Mutating a nanobody against a Helicobacter ricin B lectin domain-containing protein

The target, possibly a single domain of this protein, had the sequence: MPKDSPIAVHIGGNKKVCYIPQFSVGTPYGSYIGLLNCSLSEAKSARYDILNRLAYYINNMWVCITAPNSIAIYKGDKDYVYLSPCVINDAKQQWKIRDGVFYSLDESYSLKDDGNYVYVLKQGNRTSKK

The starting nanobody had the sequence: QVQLQESGGGLVQAGGSLRLSCAASGTIFSRDIPGWYRQAPGKEREFVAAIFPDDFAKYADSVKGRFTISRDNAKNTVYLQMNSLKPEDTAVYYCAVPRFSRTTGRSTFYWGQGTQVTVSS

The predicted pose of the binder on its target:
């Protein structure tokens, strides 16, 4: 059984952050994932489930952290992830953990943040948050 | 609440350029992702461009390489530089700022009134 747990996207800190859906266009479902300082009462539990998805329960729906289509990377090898309905067999919603970092299953990209939003970075490119 | 006012539209020959501006009155947070949208007669409103706080920009495939979005947070203003305009770019252009409401659990768009862009052959 999956269990709920807070998910901290570790980009150089120990602080818990709130993942806040930020509606925008340019995503299929209108939500990027922002990082805001918040009280613990505003924190949402996420789960890393048996299908390797990072899932939130929002508005009576399970939504998953989703990498953008590979063709949507506009500034070189970086693009922002979004929340979309969880599906069973979509590699863009599947993540593995290695050394505290979430990677795609083929390890071609990893989750990062810039202190405002969560994005994917293709492996081999440098993005400093230190 | 945010109130948005577009400007810079007009009539231009194909191949020409226009720069649209979107001035916001009210609070635009530096973390917002403002964007541009357009609607041609008889068609659904479509995404054109959006810009993140770190100036990372996203574009519709139909405008990539020709349009450039930018922002000036100090002036609470978002710009769309449109080059190499084509007749199919003819539309009403809207500026929008989406916001998530924790109260409703839904995102809301704040829209401007739109500015007409007409590209003649």

Residues are numbered sequentially along each chain, not by an antibody scheme. The site spanned target strands bearing Y32, K78, D79, Y80 and Y117, and loops bearing V25, E42 and N116. The nanobody's CDR1 lay against target N116 and Y117, its CDR2 against K78 to Y80, and its CDR3 along I20 to V25.

All structures and effects came from comparing computed models, and none was measured. Each mutant was judged against the baseline, the best design up to that point, which changed only where stated.

F52Y, in CDR2, gave a predicted loss. Nanobody F52 had nestled among target Y32, Y80 and Y117, and with tyrosine no reliable pose emerged. The added hydroxyl may have been hard to accommodate in that aromatic cluster as the nanobody then sat.

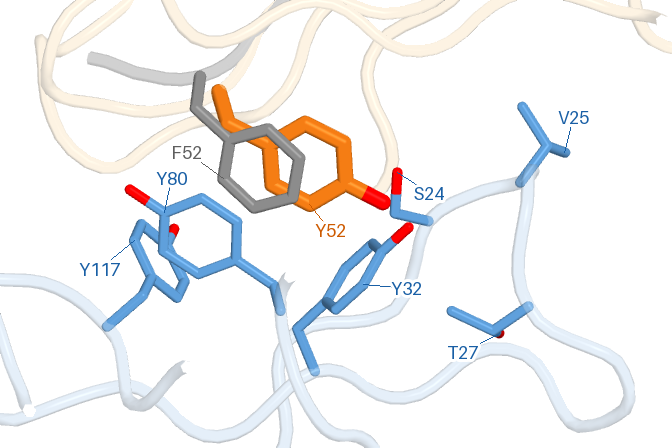
F52Y laid onto the baseline pose near target Y32, Y80 and Y117, with the old side chain gray, the new one orange and target residues blue. Dashes in these pictures mark polar contacts in a single prediction; the description keeps to bonds found in a majority of the models.

P98N, in CDR3, left predicted binding about level. The proline had rested on target F23 and S24, whereas the asparagine only grazed target Y117 in a shifted pose. Nanobody F100 picked up target L35, but the salt bridge from nanobody R102 to target E42 and some framework packing disappeared, so the changes may have offset one another.

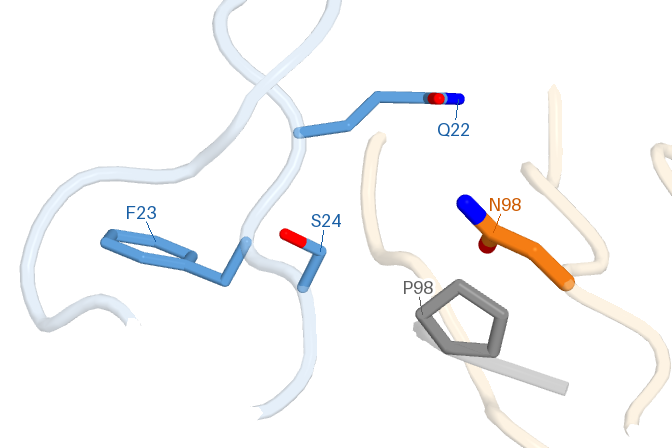
P98N beside target Q22, F23 and S24.

S107W+F109Y came out behind in the prediction. In CDR3, the tryptophan added target Q22 to the serine's contact with F23. Position 109 exchanged packing on target F23 and V25 for a hydrogen bond to the G30 backbone, and framework F47 also left target V25. The lost nonpolar contact plausibly outweighed the additions.

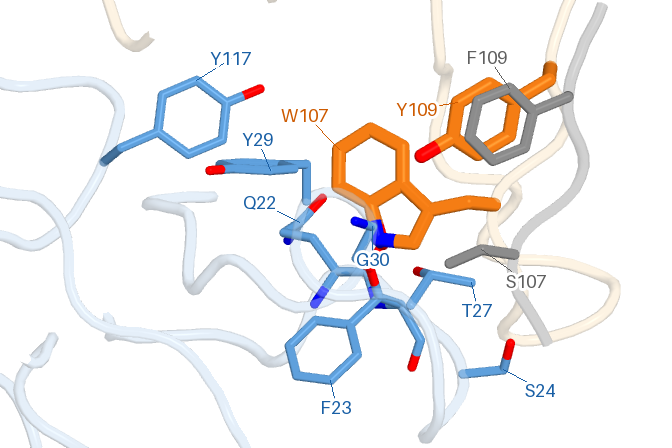
S107W+F109Y with target Q22, F23 and G30.

R31T+I33H+F52V was predicted to diminish binding sharply, and the complex could not be modelled with confidence. In CDR1, R31 had hydrogen-bonded to target N116 and the L35 backbone, while I33, like F52 in CDR2, had packed on target Y32 and Y117. Shorter or more polar replacements probably stripped too much from this patch at once.

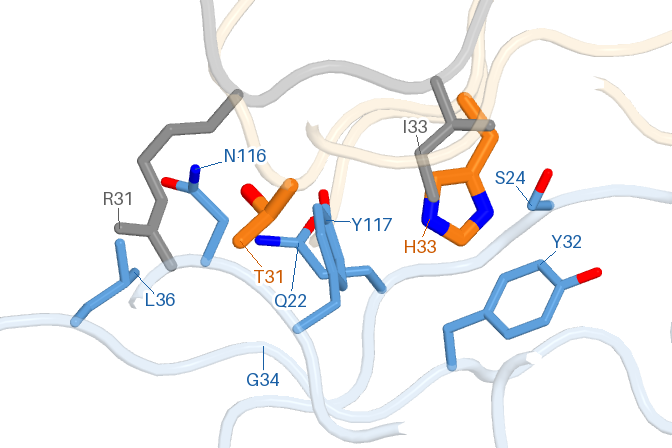
R31T and I33H laid onto the baseline pose near target Y32, N116 and Y117.

F52Y+R99H+F109W produced a large predicted loss, again without a dependable pose. R99 in CDR3 had no consistent partner, but the two phenylalanines had covered the target's tyrosine cluster and its F23 and V25. F52Y alone had already unsettled this baseline, so the result said little about the other two mutations.

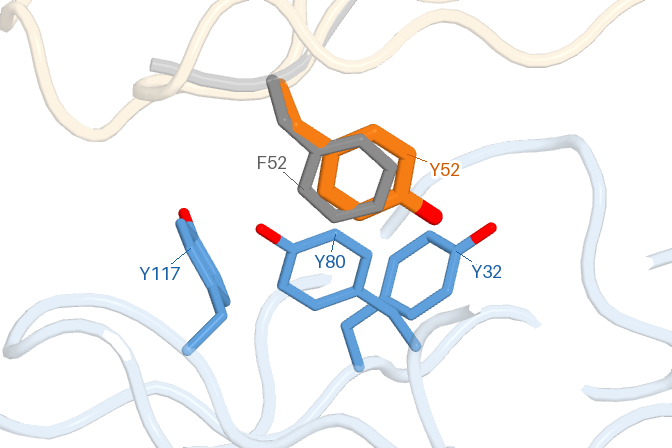
F52Y laid onto the baseline pose among target Y32, Y80 and Y117.

With I33F+R102Y, the modelled interaction got much weaker and its geometry became uncertain. A rigid ring at nanobody position 33 may have crowded target Y32 and Y117, where isoleucine had fitted. In CDR3, an uncharged tyrosine could not replace the arginine's salt bridge to target E42.

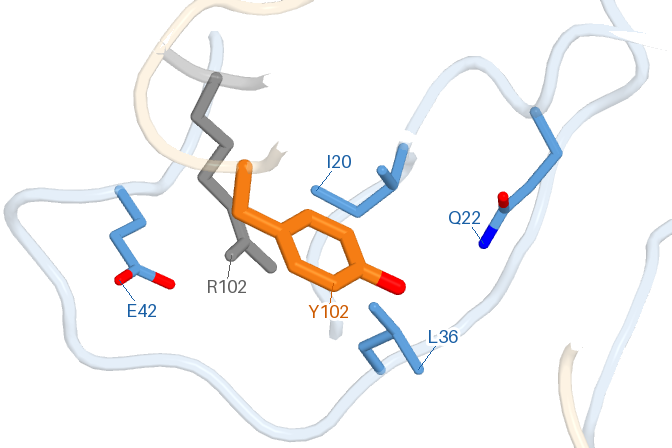
R102Y laid onto the baseline pose near target L36 and E42.

D54I+D55W+F56Y, all in CDR2, fell far behind in the prediction and yielded no trustworthy pose. Nanobody D54 had paired with target K78 and hydrogen-bonded to Y80, neither of which an isoleucine side chain can do. D55 had lacked a steady partner, and F56 had lain along target K78 to Y80. Removing the carboxylate at 54 was a plausible cause, though untested alone.

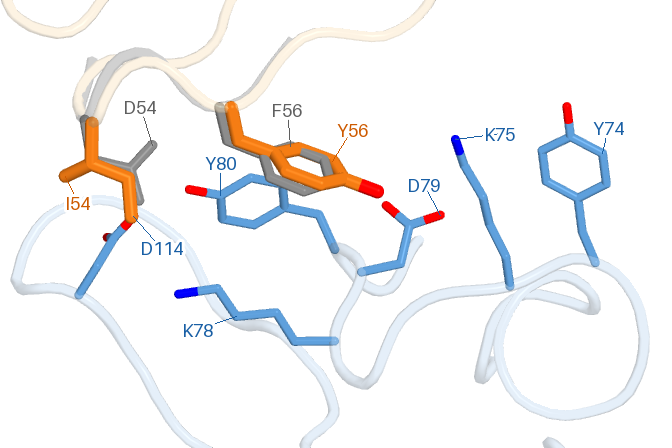
D54I and F56Y with target K78, D79, Y80 and D114.

R31Y+R102F+F109Y was predicted to weaken binding greatly, leaving the nanobody without a clear placement. The arginines had supplied hydrogen bonds around target N116 and the salt bridge to E42, and F109 had covered target F23 and V25. Aromatic rings were probably poor substitutes for long, flexible, charged side chains.

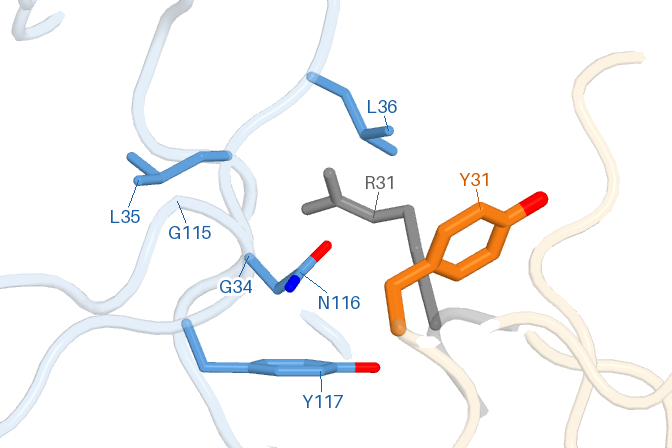
R31Y near target L35, N116 and Y117.

R99H+F100L, in CDR3, brought a predicted gain and became the baseline. The histidine only brushed target Q22, while the leucine kept the phenylalanine's contact with target I20 and added Q22 and G34. The pose shifted: the backbone of nanobody P98 hydrogen-bonded to target Q22, and nanobody R106 reached target E42, although F52 left target Y117. The smaller leucine may have let the loop settle better, but the two mutations were not separated.

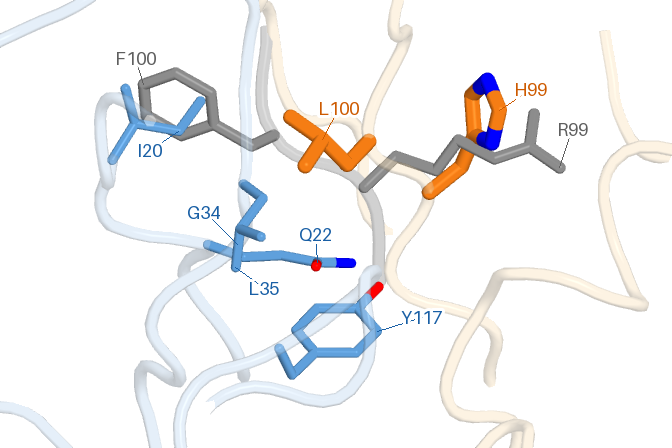
R99H+F100L near target I20, Q22 and G34, with the old nanobody laid onto the new pose.

D54K+Y59V+T104Y gave a large predicted loss. In CDR3, Y104 reached much further than threonine, packing on target I20, P21, E42 and K44. In CDR2, position 59 had no steady contact before or after, but K54 lost the aspartate's links to target K78 and Y80, and the pose moved. The new CDR3 packing apparently could not make up for reversing a charge that had faced a target lysine.

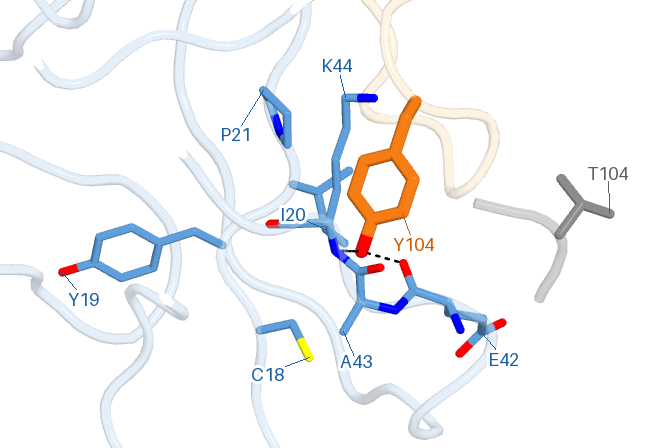
T104Y near target I20, P21, E42 and K44, with the old nanobody laid onto the new pose.

F52L weakened the modelled interaction. Leucine still touched target Y32 and Y80, but nanobody D54 lost its hydrogen bond to Y80, P53 left target N116, and R31 lost a hydrogen bond to the target G115 backbone. A flat ring at 52 may therefore have helped position its neighbours.

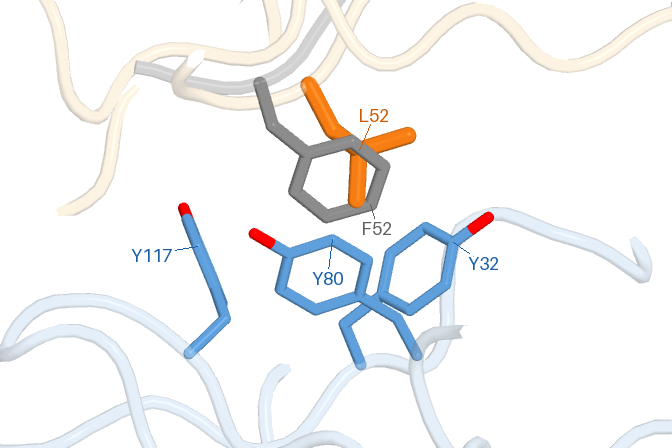
F52L among target Y32, Y80 and Y117.

P53A+P98T+G105R came out far behind in the prediction. In CDR3, T98 traded the proline's contacts with target Q22 for a hydrogen bond to S24, and R105 formed a salt bridge with target E42, which glycine had only skimmed. In CDR2, however, A53 gave up the proline's packing on target N116 and Y117, and nanobody R31 lost hydrogen bonds nearby. Replacing two prolines and a glycine may also have disturbed the loop shapes.

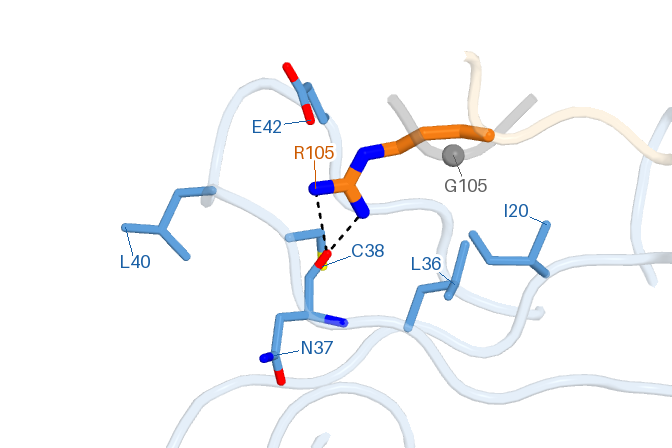
G105R beside target L36, L40 and E42.

For F52Y+L100F the predicted loss was large, and no credible pose remained. Nanobody F52 had packed on target Y32 and Y80, and L100 on target I20, Q22 and G34. Enlarging both may have prevented CDR2 and CDR3 from seating together.

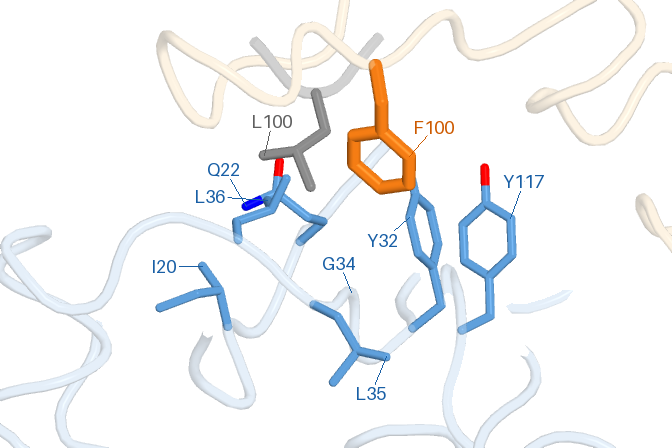
L100F near target I20, Q22 and G34.

F52Y+T104S+F109V was predicted to boost binding and became the baseline. Nanobody Y52 kept target Y80 but left Y32, and S104, like the threonine, barely reached target L40 and E42. V109 touched target G26 instead of F23 to V25, and framework Y37 gained hydrogen bonds to the backbone of target G26 and T27. Shrinking residue 109 may have let this target loop approach the framework and made room for tyrosine at 52, although no mutant isolated that effect.

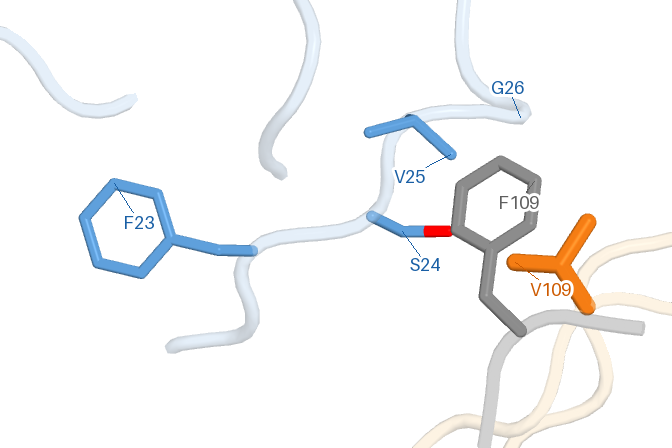
F109V beside target F23, S24, V25 and G26.

Y52F+L100F, which restored both starting phenylalanines, made the modelled interaction much weaker. F52 regained target Y32 and Y117, and F100 touched target I20 and Q22 where leucine had touched Q22 and L36. Meanwhile nanobody Y37 lost its hydrogen bond to target T27, and nanobody F47 and A50 came off target P28. The hold on this loop seemed to matter more than the recovered aromatic packing.

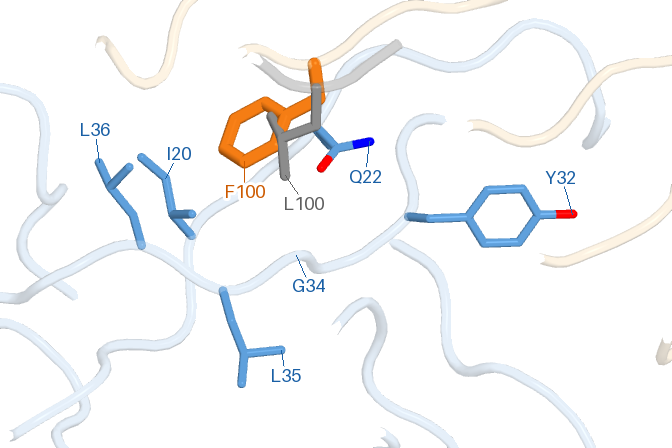
L100F near target I20, Q22 and L36.

P53T+P98A+S107N led to a large predicted loss. Nanobody T53 preserved the packing on target N116 and Y117 and added a hydrogen bond to D114. A98, though, only grazed target G26 and T27, where proline had packed. N107 kept the serine's hydrogen bond to target Y32 but swapped Q22 for the F23 backbone, and nanobody R106 stopped packing on target E42. A looser CDR3 was plausible, but the contacts did not fully explain so large a drop.

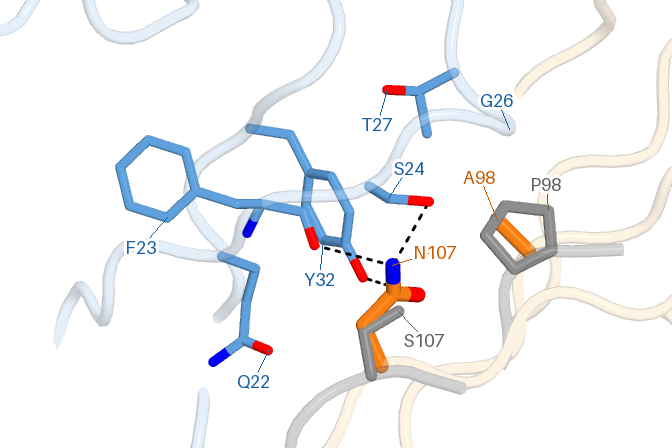
P98A and S107N with target Q22, F23, G26, T27 and Y32.

A50T, in CDR2, made no appreciable difference to predicted binding. Threonine packed on target P28 as alanine had, while nanobody V109 slipped off target G26. The position apparently tolerated a slightly larger side chain without profiting from its hydroxyl.

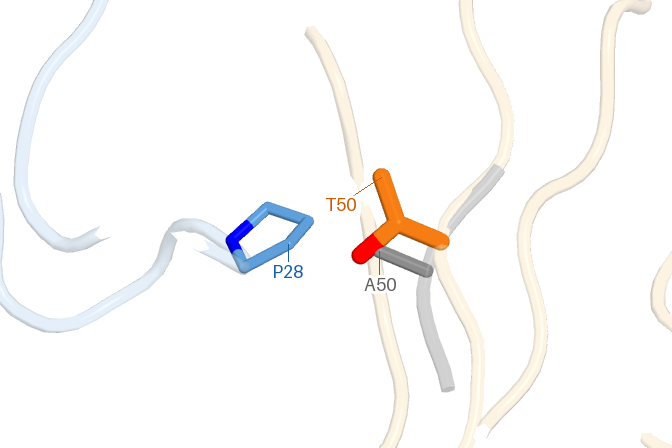
A50T against target P28.

P98N came out ahead in the prediction and became the baseline. The proline had packed on target G26 and T27, whereas the asparagine kept T27 and hydrogen-bonded to target S24 and Y32. The same mutation had been neutral in the starting nanobody. The intervening mutations had probably brought position 98 within reach of these two hydroxyls, giving the amide suitable partners.

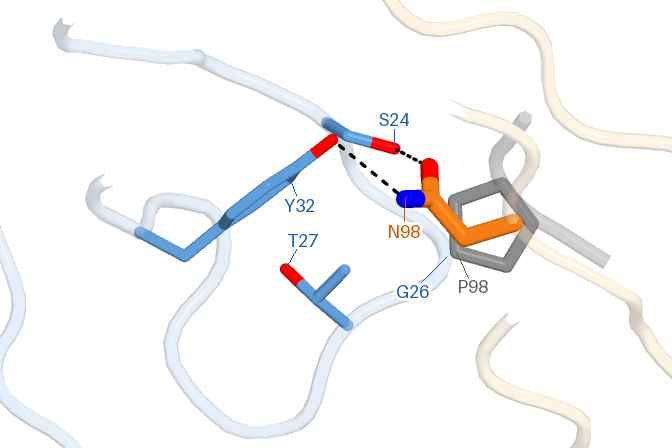
P98N with target S24, G26, T27 and Y32.

The best design overall thus carried F52Y+P98N+R99H+F100L+T104S+F109V. It was predicted to bind far better than the start, with a confidently modelled interface.

Its sequence was: QVQLQESGGGLVQAGGSLRLSCAASGTIFSRDIPGWYRQAPGKEREFVAAIYPDDFAKYADSVKGRFTISRDNAKNTVYLQMNSLKPEDTAVYYCAVNHLSRTSGRSTVYWGQGTQVTVSS

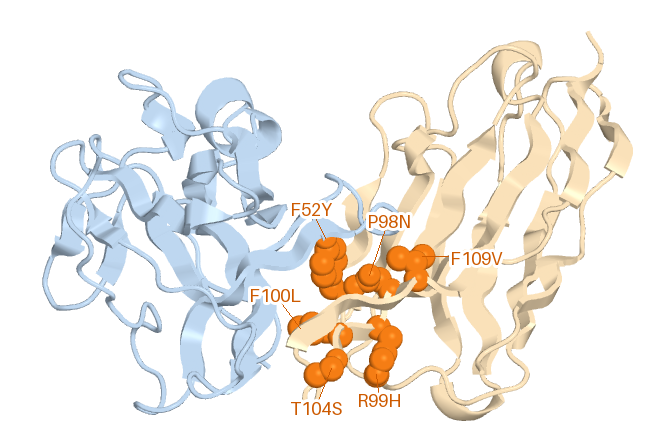
The final complex, with the target pale blue, the nanobody pale orange and the side chains that differ from the start as orange spheres.

For this target, the predictions favored a close hold on its V25 to Y29 loop. Nanobody Y37 hydrogen-bonded to the loop's backbone, F47, A50 and Y52 packed on target P28, and V109 and W111 lay against target G26. In CDR3 they favored modest side chains: leucine at 100 against target Q22 and L36, asparagine at 98 for S24 and Y32, and serine at 107 for Q22 and Y32.

Around this core, the preferred models kept R31, I33 and P53 against the target's N116 and Y117 patch, and aromatic rings at 52 and 56 against target Y80. Charges were complementary, with nanobody D54 facing target K78, K58 facing D79, and R106 facing E42.

The predictions went against leucine at 52 and against combinations that removed the acid at 54, replaced R31 or P53, or put large rings at 33, 100 or 107, though such grouped results could not convict any one mutation. Tyrosine at 52 was favored only alongside L100, S104 and V109, and asparagine at 98 only once those were in place, so both should be judged in the context of the whole interface.